The surface that the binder covers on its target, a DUF4296 domain-containing protein from Flavobacterium, is made of helices and adjoining loops, where charged side chains lie among nonpolar ones. The binder is an antibody Fv. All structures and binding effects described here are computed, and none is measured.

Target sequence: MKKALFVLAALMVLVSCKEDSTVKAPKKPIDRAVMIAIYYDLALLEASKYQMLSKTEYQKTTPKAFIFKKYKIDSVQFAQNNQFYAASIEDYKAMFQEVEKRLQTRSNQMDTLIKRKQEALKKKAKHKRNDKTESKAEALAQ

Starting binder: VH: QVQLVQSGAEVKKPGASVKVSCKAFGYIFRDSYIHWVRQAPGQGLEWVGWIHPKYGATRYAQKFQGRVTMTRDTSISTAYMELSRLRSDDTAVYYCARAPPTGDWGLDSWGQGTMVTVSS VL: DIQMTQSPSSVSASVGDRVTIACQASQYIDYYLNWYQQRPGKAPQLLIYKADTLESGVPSRFSGSGSGTDFTLTINSLQPEDFATYYCQQSYSSPYTFGGGTKLEIK

Folding the sequences together gives this model.
């Protein structure tokens, strides 16, 4: 999560943070809600690359290329839209506050799922311990 | 108190143009998108487009592309929508509405509406 | 374009009743769904944005739920001022389409 936010912050630093009244609308506009979804997906996918087991599969598809294919956009379109939204500092902050909120919500949901899986595994382990002789015989029959 | 006040009703012939104004009060006009939504008599709501007053950037629904122009004058906190080559099925009440500065895109303040009648 | 389908198109109810209005998007819209109330002869008014967040000043008898494609507006304990037409609107992808409306009538 932290590293994905740093990558997004680095992208914003490369784009001027000052408000600029001469910034033009992008040729192919991306809706604000969709742009937030793109930022969220980029952040989530960047965070998961540090936990991926297969470096070879990850090297075949960068996070940007995967996300751009998902949303049917190209790098020029994304850059123009990022510059347009970045020109309004207060709105840009609000967009990334929404991204952070979504990341926190996902983290909380994942924590809940992990706890449920751990409790299910404990229950399954109790059943295995109580029925270990019977379960081995039944597994071979099945 | 956010308020949007629109220009008065218009009667037009087919092929003419109409320009509706929307004057904003009670907030920083340049910071919030203005959307235009229309409603034909007895019908539902139809999104026409938006303008961002600070940048002048616009987006139009495709069915209006080439016929609609949205502009603004930030010095008098006023947005405009001009619709050209009017047809009888353009008869509707035209609303302007404000999106919040954060861009959550709920239209939280609406003008009173401007009836545009296109009669043959 | 994303089609928004409201159901029912009309409903008759009495003061004090609970009413539920459904709105379905033809594509995924996350939670970018707004609800509006329109009284006869008046402009629409925002009730709910982001699927479940009440606009300031809206009574708590109104509530919204849903995400993805299926959304619900619920009005608990109807009041006389609630008899109006209700519209959903997606704000995920332009054009920001509205549902066809649900007319709530007094029985």
């Amino acid at each position: 999560m932290k590293k994905a936010l740093f990558v997004l912050a680095a992208l914003m630093v490369l784009v001027s943070c000052k408000e600029d009244s001469t910034v033009k609308a992008p040729k192919k506009p991306i809706d604000r809600a969709v742009m937030i979804a793109i930022y969220y997906d980029l952040a989530l996918l960047e965070a998961s690359k540090y936990q991926m087991l297969s470096k070879t599969e990850y090297q075949k598809t960068t996070p940007k290329a995967f996300i751009f294919k998902k949303y049917k956009i190209d790098s020029v379109q994304f850059a123009q839209n990022n510059q347009f939204y970045a020109a309004s500092i207060e709105d840009y902050k609000a967009m990334f506050q929404e991204v952070e909120k979504r990341l926190q919500t996902r983290s909380n949901q994942m924590d809940t799922l992990i706890k449920r899986k751990q409790e299910a595994l404990k229950k399954k382990a109790k059943h295995k311990r109580n029925d270990k002789t019977e379960s081995k015989a039944e597994a071979l029959a099945q | 108190q956010v308020q949007l006040v629109q220009s008065g009703a218009e009667v037009k012939k087919p092929g003419a143009s109409v320009k509706v104004s929307c004057k904003a009060f009670g907030y920083i006009f340049r910071d919030s998108y203005i959307h235009w939504v229309r409603q034909a008599p007895g019908q539902g709501l139809e999104w026409v487009g938006w303008i961002h007053p600070k940048y002048g950037a616009t987006r139009y629904a495709q069915k209006f592309q080439g016929r609609v122009t949205m502009t603004r004058d930030t010095s008098i906190s006023t947005a405009y929508m001009e619709l050209s080559r009017l047809r009888s099925d353009d008869t509707a009440v035209y609303y302007c509405a404000r999106a919040p500065p954060t861009g959550d895109w709920g239209l939280d303040s609406w003008g009173q509406g401007t009836m545009v009648t296109v009669s043959s | 374009d994303i089609q928004m389908t409201q159901s029912p198109s009309s409903v008759s109810a009495s003061v004090g009743d609970r009413v539920t209005i459904a709105c379905q998007a033809s594509q995924y819209i996350d939670y970018y769904l707004n609800w509006y109330q329109q009284r006869p002869g008046k402009a629409p008014q925002l009730l709910i944005y982001k699927a479940d967040t009440l606009e300031s000043g809206v009574p708590s008898r109104f509530s919204g739920s849903g995400s993805g494609t299926d959304f619900t507006l619920t009005i608990n304990s109807l009041q006389p001022e609630d008899f109006a037409t209700y519209y959903c609107q997606q704000s995920y992808s332009s054009p920001y389409t509205f549902g066809g409306g649900t007319k709530l009538e007094i029985k």

Binder residues are marked HC for the heavy chain or LC for the light chain, and are numbered sequentially along each chain rather than by an antibody scheme. At the start, the target's Asp31 is held by HC Arg59, LC Tyr96 and the backbone of LC Ser94. Its Glu98 and Arg102 meet the first two light-chain loops, its Arg32 lies against HC Trp105, and its Glu19, Phe84, Ala87 and Ser88 face CDR-H2. Each mutant is made from, and compared with, the best design so far, called the template.

The first mutant swaps LC Tyr92 to His and LC Tyr96 to Asn, both in CDR-L3, and for binding to the target the pair is predicted to be harmful. In the template, LC Tyr92 rests on the target's Val34, while LC Tyr96 lies against its Asp31 and hydrogen bonds to it. The mutant cannot be placed reliably on the target, and either swap could be responsible. Both tyrosines stay.

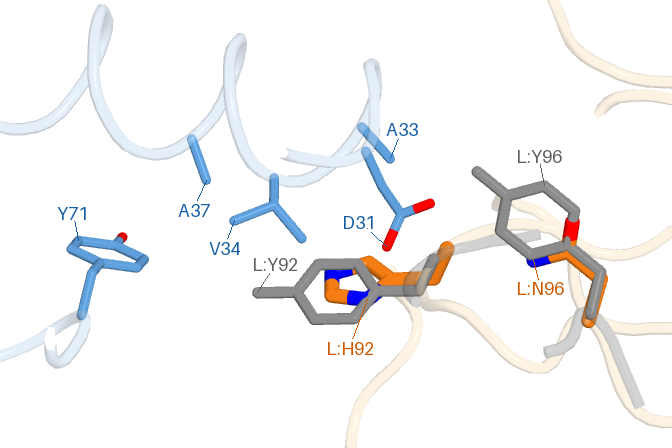
LC Tyr92 to His and LC Tyr96 to Asn, with old side chains in gray, new ones in orange, and target residues, including Asp31 and Val34, in blue. In every panel, a dashed line is a polar contact in that particular model; the text goes by what most predictions agree on, which may be fewer bonds.

After HC Tyr33 to Ala in CDR-H1 and LC Tyr31 to Ala in CDR-L1, the predicted affinity is lower. HC Tyr33 only grazes the target's Phe84 and Tyr85, whereas LC Tyr31 hydrogen bonds to its Glu98 and Arg102 and leans on the arginine. The light-chain swap seems the likelier cause, but the two are not tested apart and the mutant's bound position is uncertain. Neither is kept.

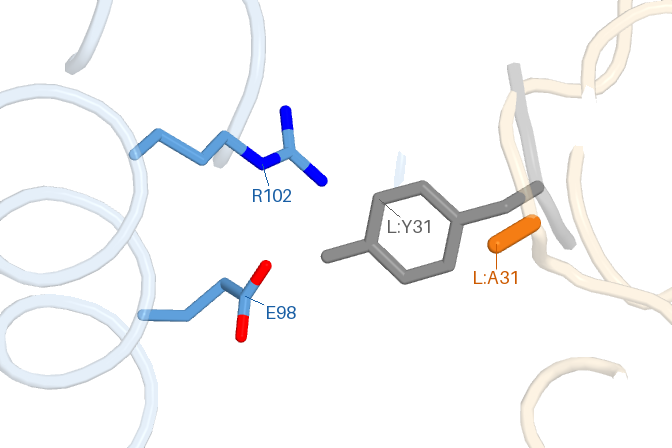
LC Tyr31 to Ala, with the target's Glu98 and Arg102.

Swapping LC Ser93 to Asn in CDR-L3 is expected to leave the antibody an equally good binder. The serine hardly reaches the target's Asp31, while the longer amide hydrogen bonds to it, and neighbouring LC Tyr92 gains contact with the target's Ala33. Another bond to a carboxylate that already has partners may do little more than repay the cost of displacing water. The template is unchanged.

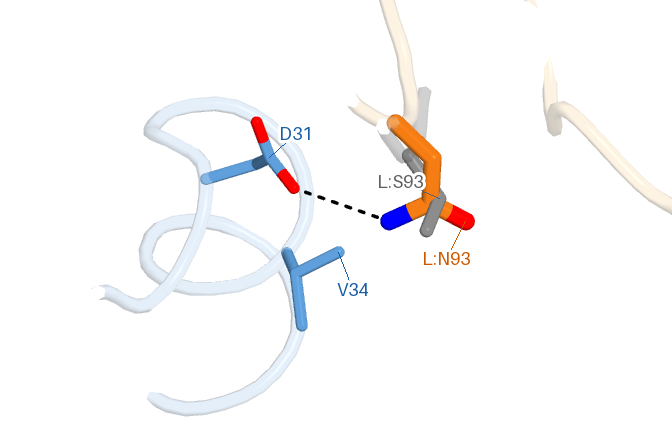
LC Ser93 to Asn, with the target's Asp31 and Val34.

Against the template, the mutant LC Tyr92 to Ile is predicted to bind worse. The ring that lies on the target's Val34 gives way to a shorter, branched side chain, and no dependable model of the complex emerges. Since isoleucine is thoroughly nonpolar, hydrophobic character alone appears insufficient here, and reach or a flat face may matter. The tyrosine is retained.

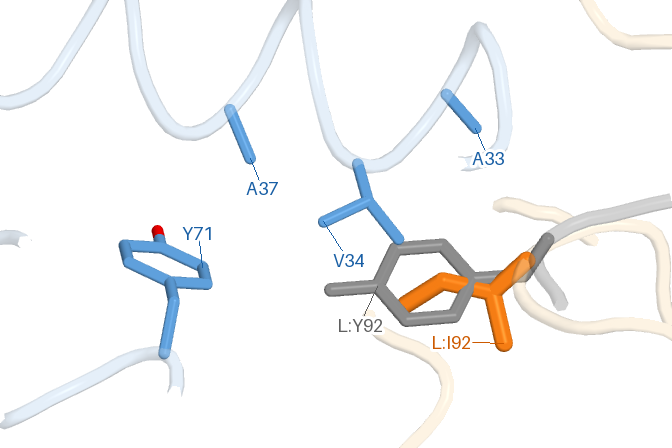
LC Tyr92 to Ile, with the target's Ala33, Val34, Ala37 and Tyr71.

For binding to the target, LC Tyr92 to Trp is computed to be beneficial. Where the tyrosine rests on the target's Val34, the indole spreads over Ala33, Val34 and Ala37, about one turn of helix. Such small nonpolar side chains offer a shallow surface that a broad ring can plausibly cover well. The gain comes even though LC Tyr32 loses its hydrogen bond to the target's Arg102. This mutant becomes the template.

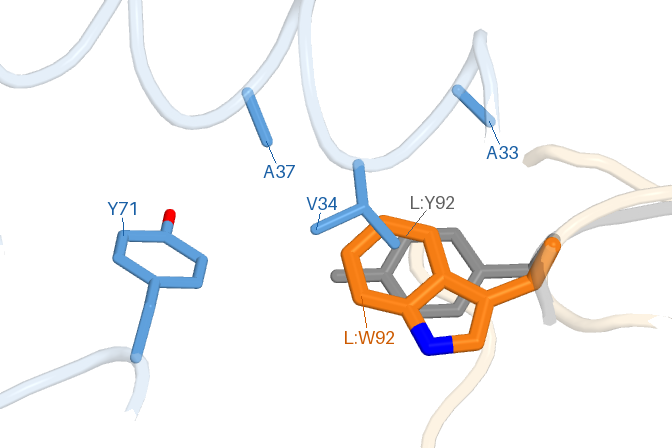
LC Tyr92 to Trp, with the target's Ala33, Val34, Ala37 and Tyr71.

After HC Ala57 to Val in CDR-H2, the modelled affinity is higher. The alanine touches the target's Phe84, and the valine keeps that contact while also reaching Ala25 in a target loop. The added methyl groups probably fill space between helix and loop, burying nonpolar surface without introducing a polar group that needs a partner. The valine joins LC Trp92 in the template.

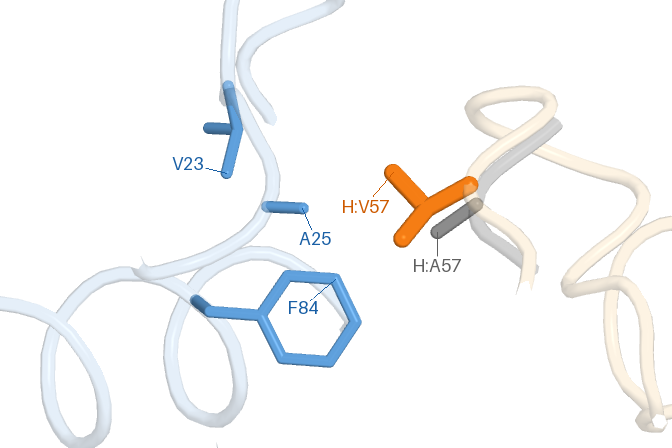
HC Ala57 to Val, with the target's Val23, Ala25 and Phe84.

Returning LC Trp92 to Tyr is expected to leave the antibody a weaker binder. The tyrosine still covers the target's Ala33 and Val34 but falls short of Ala37. This reversal supports the inference that the larger ring earns its place by spanning the whole helical patch. The tryptophan stays.

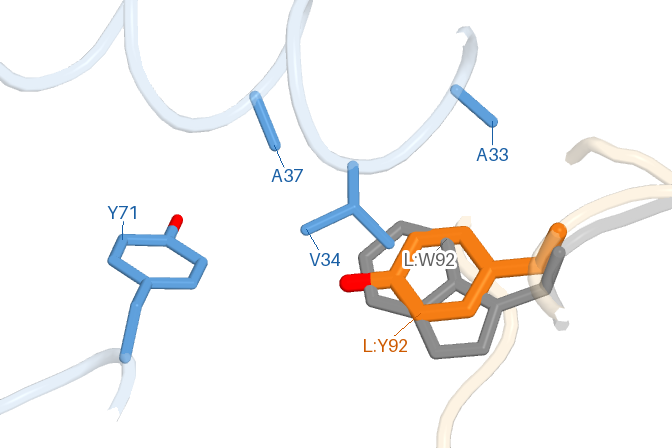
LC Trp92 to Tyr, with the target's Ala33, Val34, Ala37 and Tyr71.

Compared with the template, HC Lys54 to Pro in CDR-H2 is predicted to bind about equally well. Although the lysine forms a salt bridge with the target's Glu19 in the starting model, here it merely brushes Ala87. Proline makes no lasting contact, while HC His52 settles against the target's Phe84. There seems to be little to lose at this position, and the swap is not adopted.

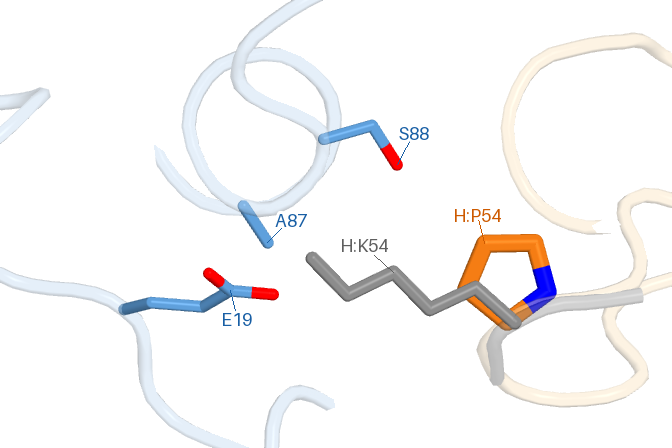
HC Lys54 to Pro, with the target's Glu19, Ala87 and Ser88.

For binding, LC Tyr96 to Asp is predicted to be very harmful. The swap removes both the hydroxyl that bonds to the target's Asp31 and the ring that lies against it. The mutant has no trustworthy bound structure, but in the template's arrangement it would bring one carboxylate near another, so repulsion probably compounds the loss. The template keeps its tyrosine.

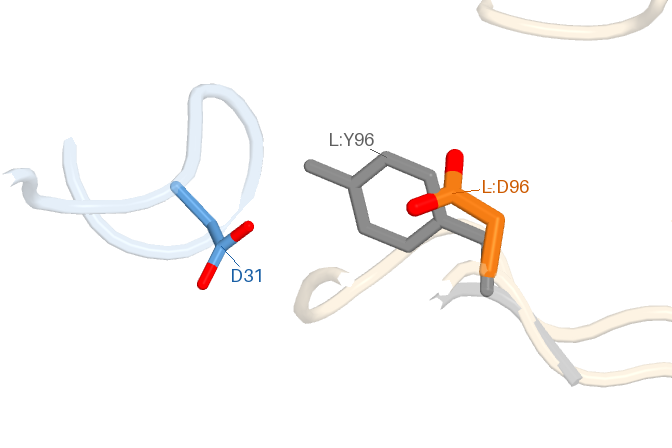
LC Tyr96 to Asp, laid onto the earlier design's pose, with the target's Asp31.

After HC Asp31 to Tyr in CDR-H1 together with LC Tyr96 to Leu, the computed affinity is much lower. HC Asp31 has only a glancing contact with the target's Glu90, whereas LC Tyr96 supplies a hydrogen bond to the target's Asp31 that leucine cannot make. The new contacts cannot be established, nor the two effects separated, though every mutant lacking LC Tyr96 fares worse. Both swaps are dropped.

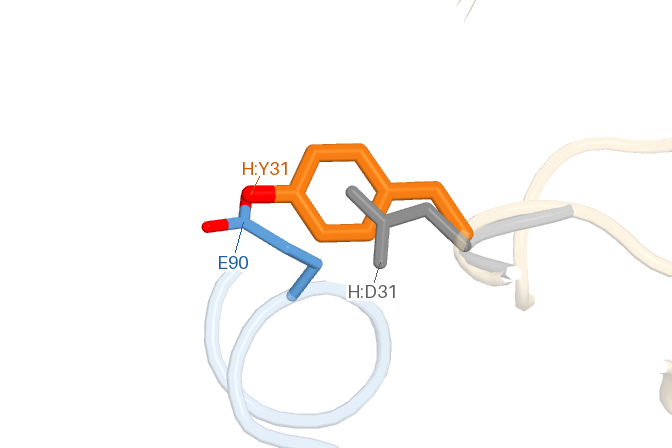
HC Asp31 to Tyr, laid onto the earlier design's pose, with the target's Glu90.

Swapping LC Tyr32 to Phe in CDR-L1 is expected to make the antibody a stronger binder. The tyrosine, without its bond to the target's Arg102 since LC Trp92 arrived, rests on the target's Ala33. Phenylalanine keeps that contact and adds Ile36 on the same helix. Shedding a hydroxyl that has no target partner plausibly lets the ring sit more snugly on this nonpolar surface. The swap enters the template.

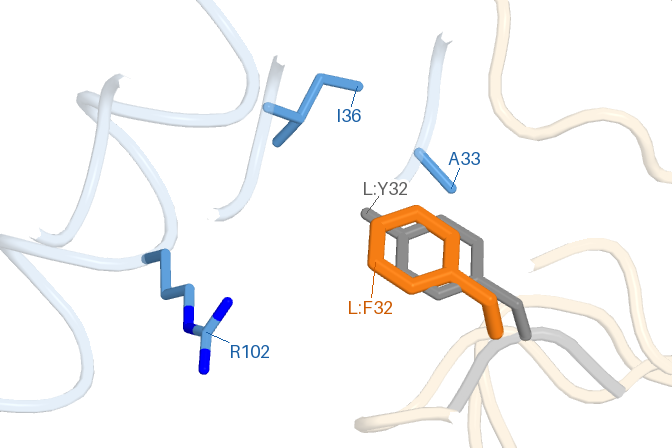
LC Tyr32 to Phe, with the target's Ala33, Ile36 and Arg102.

Relative to the template, HC Gly103 to Val in CDR-H3 binds about as well in the prediction. The glycine backbone hydrogen bonds to the target's Arg32. Valine loses that bond and finds no stable contact, but HC Asp104 now forms a salt bridge with the same arginine. One polar interaction apparently stands in for another, and the glycine remains.

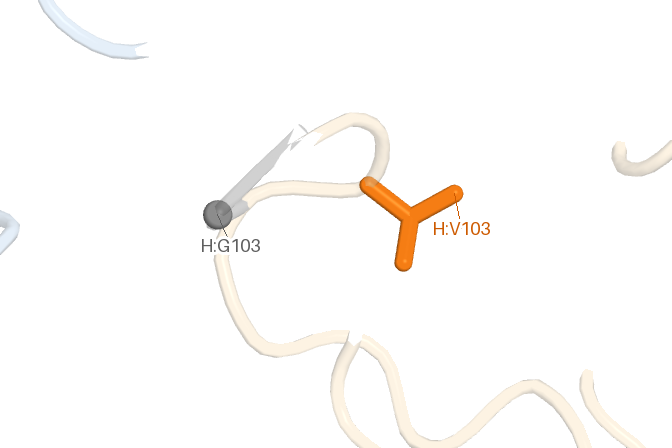
HC Gly103 to Val, with the old binder laid onto the new pose and no target residue near enough to draw.

For binding to the target, HC Lys54 to Gln is computed to be inconsequential. The lysine only skims the target's Ser88 in this template, and glutamine holds no consistent contact. Elsewhere LC Tyr31 comes to lie against the target's Glu98, without evident benefit. As with proline, the positive charge at this position appears dispensable. The template stands.

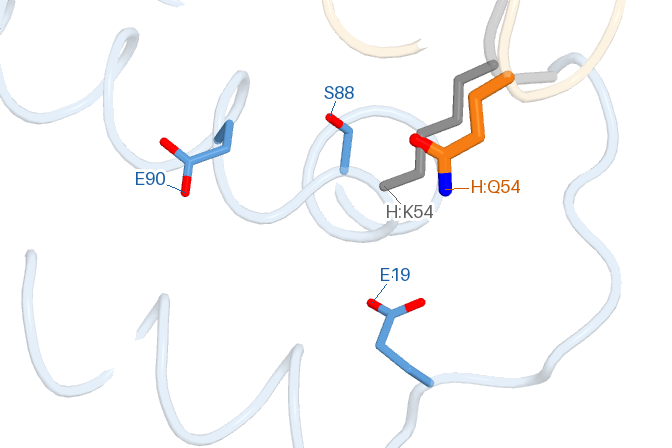
HC Lys54 to Gln, with the target's Glu19, Ser88 and Glu90.

After LC Ser93 to Thr, the predicted affinity is about the same. Threonine, larger by a methyl group, sits against the target's Asp31, which the serine scarcely meets. Neither this contact nor the earlier hydrogen bond from asparagine makes a clear difference, suggesting that the aspartate is already well served. The serine is kept.

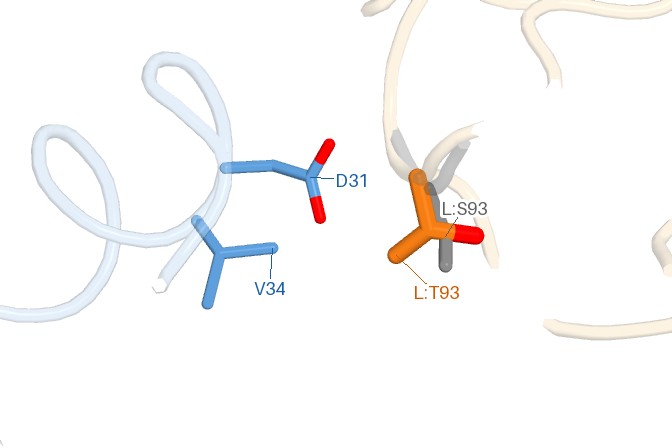
LC Ser93 to Thr, with the target's Asp31 and Val34.

Swapping HC Tyr55 to Arg in CDR-H2 is expected to leave a binder of similar strength. The tyrosine lies on the target's Val23, Ala87 and Ser88 and hydrogen bonds to the backbone of the latter two, whereas arginine only grazes Val23 and Ala87. The contacts do not explain why so much can be given up at no apparent cost. The swap is not carried forward.

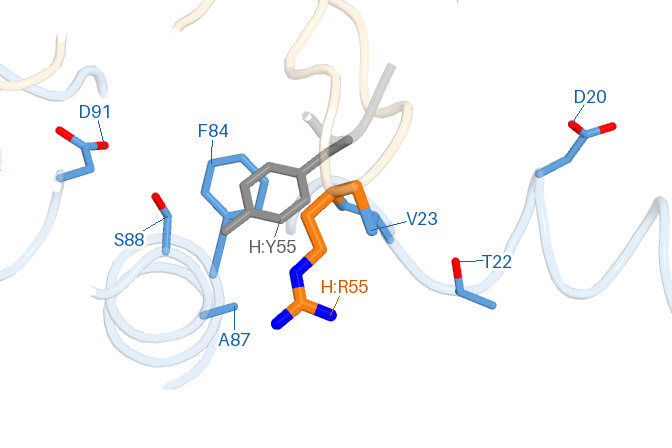
HC Tyr55 to Arg, with target residues including Val23, Ala87, Ser88 and Asp91.

Set against the template, the mutant combining HC Asp31 to Ser in CDR-H1 and HC Asp104 to Thr in CDR-H3 is predicted to bind better. HC Asp31 sits near the like charge of the target's Glu90, and the neutral serine lightly touches the target's Asp91 instead. HC Thr104, like the aspartate it replaces, hardly meets the target's Arg32, while LC Tyr31 gains packing against Glu98. Relief of repulsion is a reasonable explanation, but neither swap is tested alone. Both are kept.

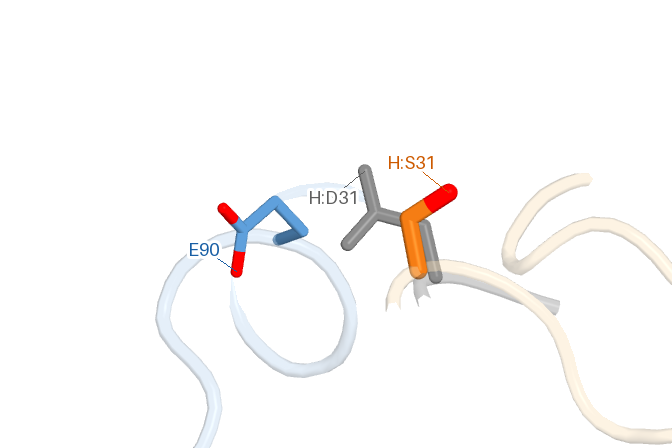
HC Asp31 to Ser, with the target's Glu90.

This mutant is the best design overall, carrying HC Ser31, HC Val57, HC Thr104, LC Phe32 and LC Trp92. It is predicted to bind far better than the starting antibody, although its interface is modelled with only moderate confidence.

Final binder: VH: QVQLVQSGAEVKKPGASVKVSCKAFGYIFRSSYIHWVRQAPGQGLEWVGWIHPKYGVTRYAQKFQGRVTMTRDTSISTAYMELSRLRSDDTAVYYCARAPPTGTWGLDSWGQGTMVTVSS VL: DIQMTQSPSSVSASVGDRVTIACQASQYIDYFLNWYQQRPGKAPQLLIYKADTLESGVPSRFSGSGSGTDFTLTINSLQPEDFATYYCQQSWSSPYTFGGGTKLEIK

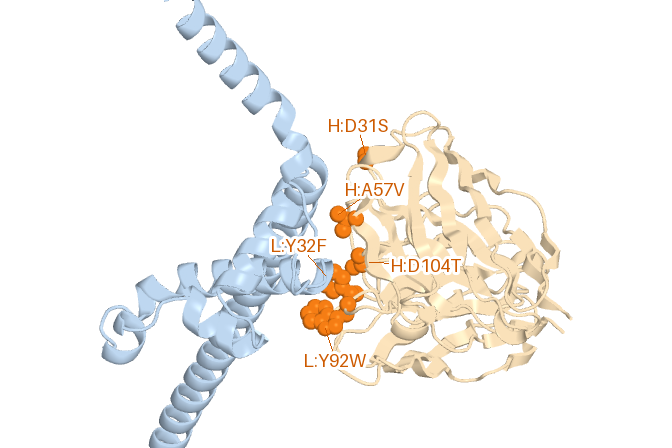
The whole final complex, with the target in pale blue, the binder in pale orange and the side chains that differ from the start as orange spheres.

The predictions favor a binder that covers this target's small nonpolar patches with side chains of matching shape. That means a broad indole at LC 92 over the target's Ala33, Val34 and Ala37, a phenyl ring at LC 32 against its Ala33 and Ile36, and a valine at HC 57 between its Ala25 and Phe84.

They also favor keeping partners for the target's charged residues. The clearest case is LC Tyr96, which holds the target's Asp31 together with HC Arg59 and the backbone of LC Ser94. LC Tyr31 probably matters at the target's Glu98 and Arg102. The modelled salt bridges from LC Asp30 and LC Lys50, and the contact of HC Trp105 with the target's Arg32, persist but are untested. HC 54, HC 55, HC 103 and LC 93 tolerate the swaps tried without gaining from them.

Neutral polar side chains at HC 31 and HC 104 are favored as a pair over aspartates. The things to avoid, by these predictions, are a smaller side chain at LC 92, the joint loss of HC Tyr33 and LC Tyr31, and above all the replacement of LC Tyr96, notably by an acid facing the target's Asp31.